The target is a bacterial antitoxin VbhA domain-containing protein, possibly just one domain of it: MNDIDARLSPDEVAQARERRLVAMHLQEIEGNPLDADDIAMFEMFEREGWSHERCRAHIMERAAIAKSARAAE

The starting binder is a nanobody (VHH): EVQLVESGGGVVQPGGSLRLSCAASGFTFSDYDMSWVRQAPGKGPEWVSSILLIGGAPLYADSVKGRFTISRDNSKNTLYLQMNSLRPEDTALYYCARDLSPYFGGDYDYSSQGTLVTVSS

Structure prediction before any mutation:
């Protein structure tokens, strides 16, 4: 299943979580740890088993909302 | 329609420098994680460096840290890899890849053809 509403299998979720933890560690070593809001977002993705495409779309929407809020000031 | 076209490979002496470019078209470049991957003769693919959407710092394999710098220019839809202090073991075919996943290295769906970098005295 390749549509946005498809869910990851438990094995795919476990791999995604491992990849997120590796990325968090590497970002922390570079002096730029993920903030709590980012971590909570990824934990939600993993809990709900969202497809990679759905996760990426959510990230893009969040960024667009933040840009609009700044421009409205 | 998605295209990734790399350039900048060649032959260089140990200690030398090269800058690879990867021009992207057919998609919104700034919306995706991007990576450089290399494959030495007779070896499997090796991850080199990534720029992720989430997280402020580029990521590097231990073997290239301090020598290679990844960057991107969204106005030119181009990804770069600056390679300094090159060693013979850096000899490989280098290609760029788009990652559909927001997770590190989760799903490379498109890659470029590759440009050969040879580090030889």
């Amino acid at each position: 299943m390749n549509d946005i509403d498809a869910r990851l299998s438990p094995d795919e979720v476990a791999q995604a979580r491992e990849r997120r933890l590796v990325a968090m560690h590497l970002q922390e070593i570079e002096g730029n740890p993920l903030d709590a809001d980012d971590i909570a977002m990824f934990e939600m993705f993993e809990r709900e088993g969202w497809s990679h495409e759905r996760c990426r779309a959510h990230i893009m929407e969040r960024a667009a909302i933040a840009k609009s809020a700044r421009a409205a000031e | 329609e998605v295209q990734l076209v790399e350039s900048g490979g060649g032959v260089v002496q140990p200690g030398g420098s090269l800058r690879l470019s990867c021009a992207a078209s057919g998609f919104t470049f700034s919306d995706y994680d991007m990576s450089w991957v290399r494959q030495a003769p007779g070896k499997g693919p090796e991850w080199v460096s990534s720029i992720l959407l989430i997280g402020g710092a580029p990521l590097y394999a231990d073997s290239v840290k301090g020598r290679f710098t990844i960057s991107r220019d969204n106005s030119k839809n181009t990804l770069y890899l600056q390679m300094n202090s090159l060693r013979p073991e850096d000899t490989a075919l280098y290609y760029c890849a788009r990652d559909l996943s927001p997770y590190f290295g989760g799903d490379y769906d498109y890659s470029s053809q590759g440009t050969l970098v040879t580090v030889s005295s």

The site is mostly helical. It spans target R19 to E30, the loop residues N32 and L34, and parts of D38 to R62, mixing hydrophobic side chains with polar and charged ones. Numbering is sequential along each chain, with no antibody scheme. Every structure and outcome here reflects how a prediction model sees the interface, and none is a lab measurement.

## Design 1: positions 103, 104 and 106

Y103→T, F104→Y and G106→N go into a starting binder that cannot be placed reliably on the target. The result is a poorer predicted binder. Its placement is also uncertain, so contacts offer no explanation, and the start remains the running best.

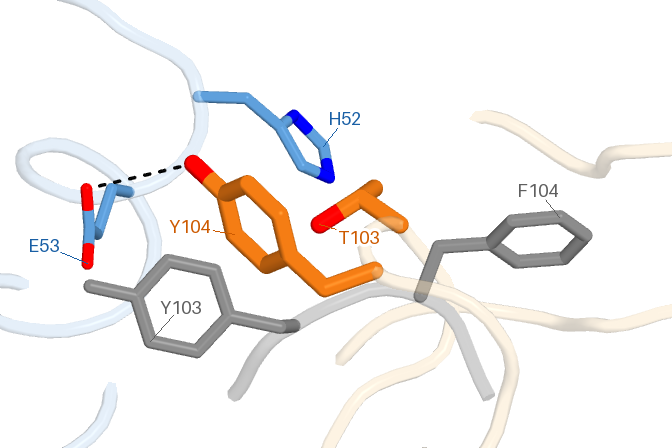
Y103→T and F104→Y near target H52 and E53, with the old binder laid onto the new pose, old side chains gray, new ones orange and target residues blue. These views use one predicted model apiece and draw its polar contacts as dashes; some don't hold up in repeat predictions, and the text doesn't count them.

## Design 2: position 29

F29→I also begins from the start, with no dependable contacts to go on. It gives a better predicted binder and is carried forward. I29 makes no consistent contact with the target, so the effect may be indirect, perhaps through the shape of the binder's first loop.

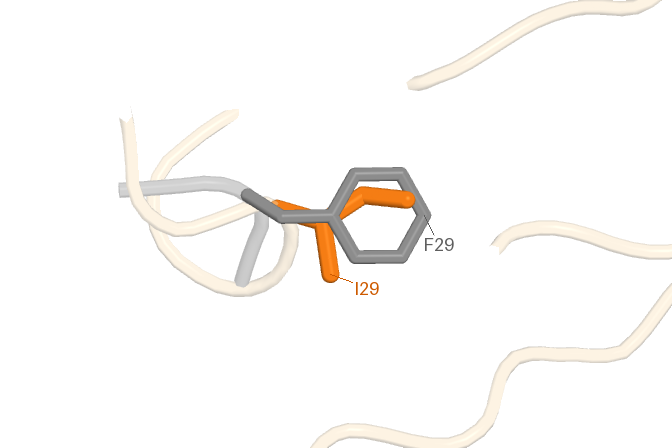
F29→I, with no target residue close enough to draw.

## Design 3: positions 55, 101 and 105

Next come G55→N, S101→G and G105→S. Binder G55 grazes target Q27 and L34, S101 packs against and hydrogen-bonds to target H52, and G105 just reaches target R19. This is a far better predicted binder, and it becomes the running best.

N55 hydrogen-bonds to target Q27, S105 makes a backbone hydrogen bond to target R19, and G101 only brushes target H52 and R56. Binder L52, Y60 and L100 gain contacts with target Q27, E30 and R56, respectively. Binder D31 and Y32 lose hydrogen bonds to target R56, and I54 leaves target M41. The interface seems to settle differently, but no single edit can take the credit.

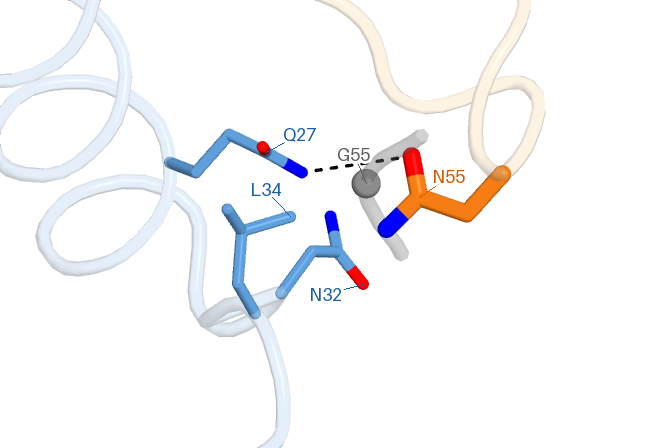
G55→N with target Q27, N32 and L34.

## Design 4: position 107

D107→E lengthens an acid that rests against target H52. Predicted binding is about the same, so D107 stays. E107 hydrogen-bonds to that histidine, apparently an even trade.

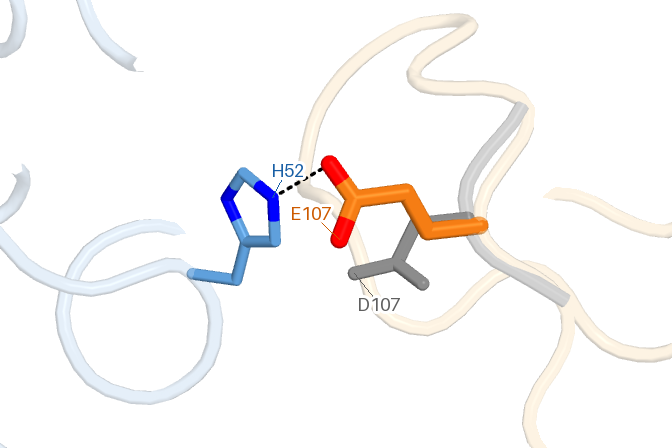
D107→E beside target H52.

## Design 5: position 100

L100→R replaces a leucine with a backbone hydrogen bond to target R56. The design is a comparable predicted binder and is set aside. R100 keeps that bond, lies against target H52 and forms a salt bridge with target E53. The cost of pulling both charges from water may offset the new pairing.

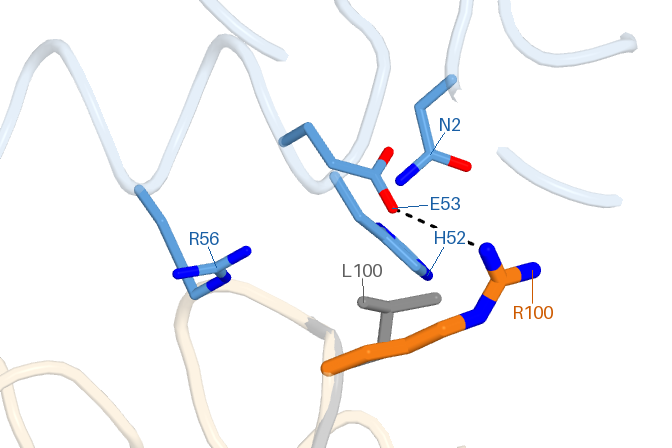
L100→R with target N2, H52, E53 and R56.

## Design 6: position 58

P58→I changes a proline in light contact with target E30 and N32. A better predicted binder results, and it takes over as the running best.

I58 itself only skims target E30. Nearby, binder L53 gains packing with target M60 and A57 with target Q27, while L52 loses target Q27 and I54 loses target I59. Removing proline's backbone constraint may let this segment sit more comfortably.

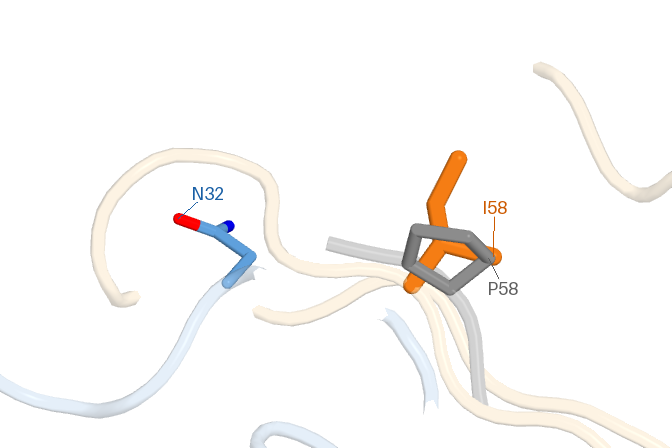
P58→I near target N32.

## Design 7: positions 55, 58 and 100

N55→G, I58→P and L100→D arrive together. In the running best, N55 now only grazes target D38, I58 skims target E30, and L100 packs against target H52 while keeping its backbone bond to target R56. The combination is a far poorer predicted binder and is dropped.

D100 adds a salt bridge to target R56, and binder I54 regains target I59. However, binder L53 leaves target M60, A57 trades packing for a backbone hydrogen bond at target Q27, and Y103 loses its hydrogen bond to the backbone of target M24. These losses may outweigh the gains, though the edits cannot be separated.

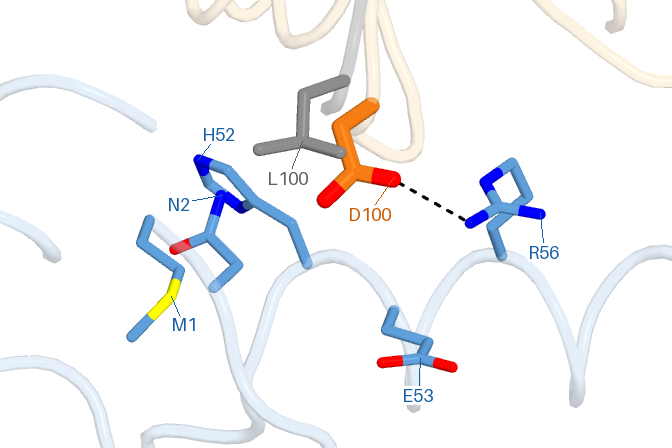
L100→D with target H52, E53 and R56.

## Design 8: position 104

F104→D replaces a ring lying across target R19, A23 and L26, at a position that also makes a backbone hydrogen bond to R19. This edit alone makes a far poorer predicted binder, so F104 stays. D104 retains only the A23 contact. A short, charged side chain probably cannot cover this largely nonpolar stretch of helix.

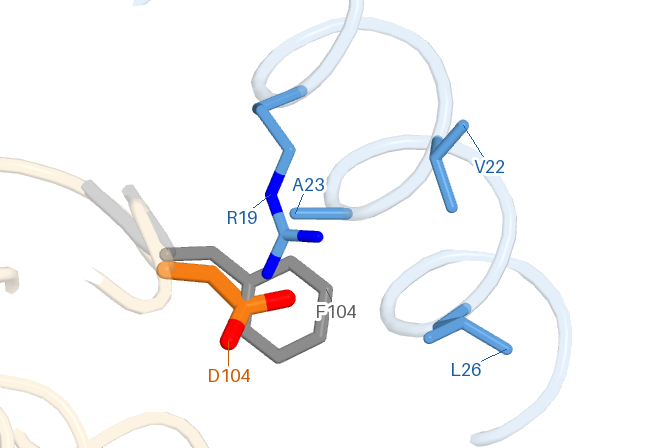
F104→D against target R19, V22, A23 and L26.

## Design 9: position 54

I54→V trims one carbon from a side chain nestled against target L34, D38 and F42. The valine version is a poorer predicted binder and is not kept. V54 contacts target F42 and I59, and binder Y103 loses its bond to the target M24 backbone. Isoleucine's extra bulk may both fill this patch and help position the tyrosine.

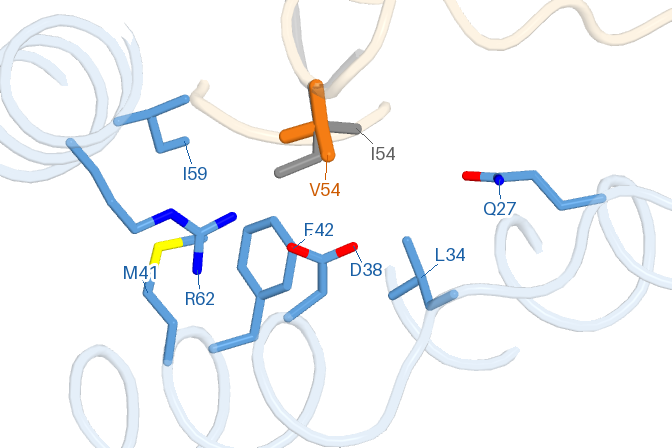
I54→V among target residues including L34, D38, F42 and I59.

## Design 10: position 103

Y103→F removes a hydroxyl. The tyrosine packs among target R20, A23, M24, Q27, L34 and F42, and hydrogen-bonds to Q27 and the M24 backbone. Without that group, the design is a far poorer predicted binder and is discarded. F103 keeps most of the packing but loses the M24 contact and the hydrogen bonds, suggesting that the hydroxyl anchors the ring in its pocket.

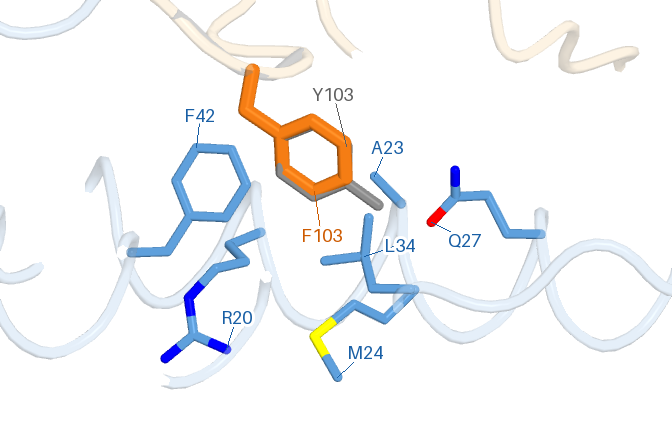
Y103→F with target R20, A23, M24, Q27, L34 and F42.

## Design 11: positions 58, 100 and 105

The edits are I58→P, L100→K and S105→P. Beforehand, I58 brushes target E30, L100 engages target H52 and R56, and S105 has its backbone bond to target R19. Together they yield a far poorer predicted binder, and none is kept.

P58 and K100 make only glancing contacts, and P105, which lacks a backbone NH, makes no lasting one. Binder L52, I54 and N55 gain contacts, but L59 and Y103 come off target A23, and Y103 loses its bond to target M24. Either proline could be distorting the fit, although neither is tested alone here.

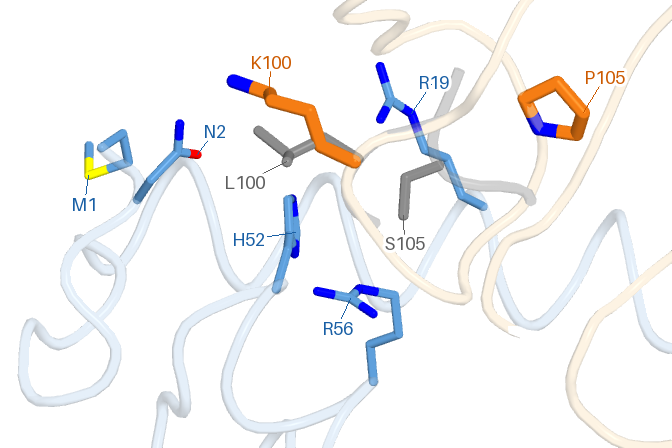
L100→K and S105→P with target R19, H52 and R56.

## Design 12: position 100

L100→E puts an acid where leucine meets target H52 and R56. As a predicted binder it is about level with the running best, which stands. E100 preserves both the packing and the backbone bond, so side-chain charge seems to matter little here.

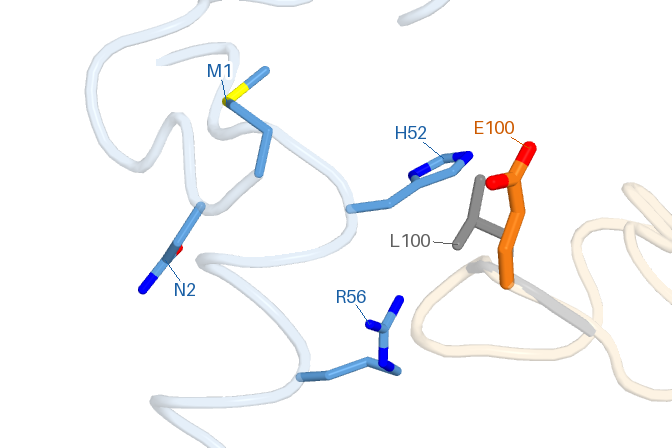
L100→E with target M1, N2, H52 and R56.

## Design 13: position 103

Y103→W enlarges the ring that sits between target A23, L34 and F42 and hydrogen-bonds to target M24 and Q27. This is a far poorer predicted binder, and tyrosine stays. The binder can no longer be placed with confidence. The indole may be too bulky, and it lacks the hydroxyl, as phenylalanine does.

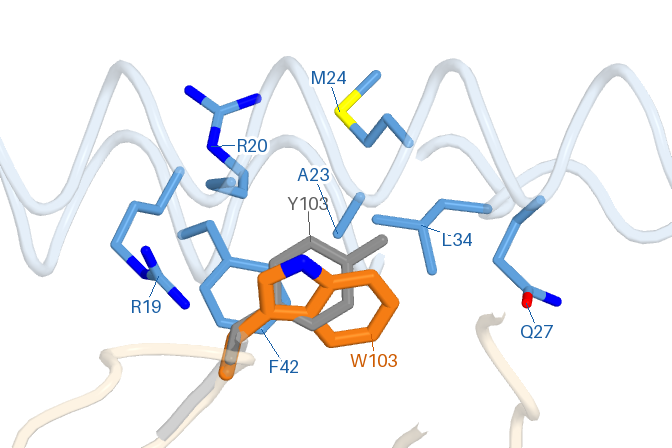
Y103→W with target residues including A23, M24, Q27 and F42.

## Design 14: positions 101, 103 and 104

G101→D, Y103→V and F104→Y alter a glycine that grazes target H52 and R56, the pocket tyrosine, and the ring covering target R19, A23 and L26. What emerges is a far poorer predicted binder, which is not carried forward. There is no reliable pose to inspect. Losing Y103 is a plausible cause, but the other edits may contribute.

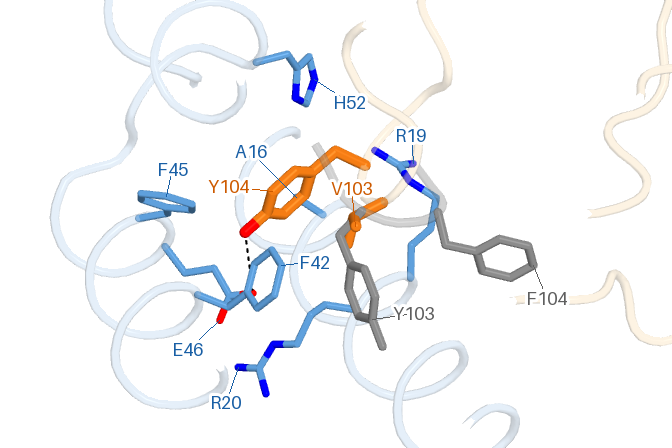
Y103→V and F104→Y with target residues including R19, R20, F42 and H52.

## Design 15: position 57

A57→S adds a hydroxyl to a residue resting on target Q27. It is neither a better nor a poorer predicted binder to any clear degree, so alanine remains. S57 keeps the packing and adds a hydrogen bond to that glutamine, which may merely replace one made with water.

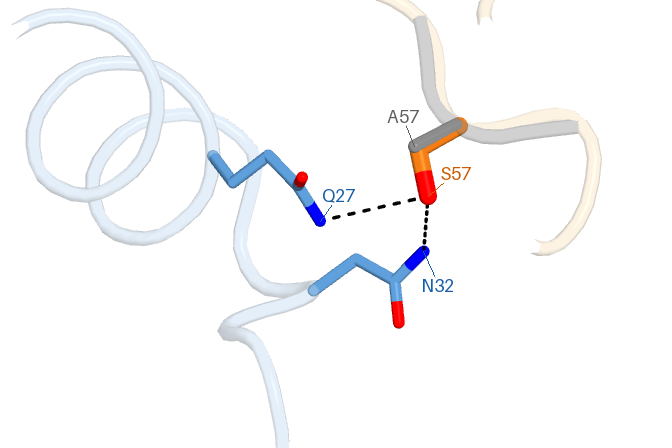
A57→S beside target Q27 and N32.

## Design 16: positions 55, 58 and 100

N55→G and I58→P change residues lightly touching target D38 and E30, respectively, while L100→N changes the one at target H52 and R56. The design is a far poorer predicted binder and is dropped.

N100 adds a hydrogen bond to target R56, G55 grazes target Q27 and L34, and P58 has no stable contact. Despite some gains elsewhere, binder W47 leaves target L26, A57 stops packing against target Q27, and Y103 loses its bond to target M24. Design 7 shares both reversions, and single edits at 100 are neutral, so suspicion falls on the reverted pair.

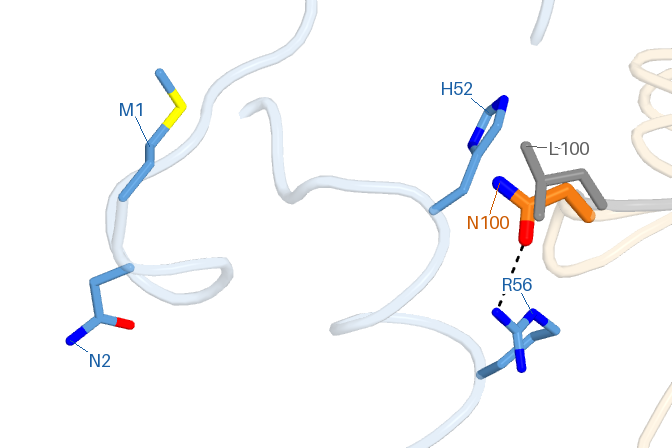
L100→N with target M1, N2, H52 and R56.

## What this target wants

The overall best is design 6, a far better predicted binder than the start, with a confidently modelled interface. It carries F29→I, G55→N, P58→I, S101→G and G105→S: EVQLVESGGGVVQPGGSLRLSCAASGFTISDYDMSWVRQAPGKGPEWVSSILLINGAILYADSVKGRFTISRDNSKNTLYLQMNSLRPEDTALYYCARDLGPYFSGDYDYSSQGTLVTVSS

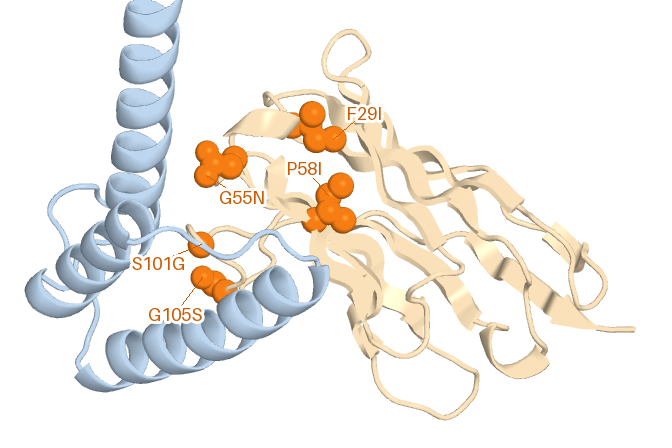
The final complex, with the target pale blue, the binder pale orange and side chains that differ from the start as orange spheres.

The predictions favor an interface built on binder Y103, F104 and I54. Position 103 needs tyrosine's ring for packing and its hydroxyl for target Q27 and the M24 backbone. Position 104 suits a hydrophobic ring over target R19, A23 and L26, and position 54 prefers isoleucine to valine against target L34, D38 and F42.

Around this core, binder L53 and L59 add hydrophobic packing, K65 pairs with target E30, and L100 and S105 make backbone bonds to target R56 and R19. The predictions also favor keeping binder I29 and I58, and N55, G101 and S105 as a set, although most of these make little direct contact.

They disfavor replacing Y103, putting aspartate at 104, shortening I54 or restoring proline at 58. Extra polar contacts at binder positions 57, 100 and 107 are tolerated but bring no clear predicted gain.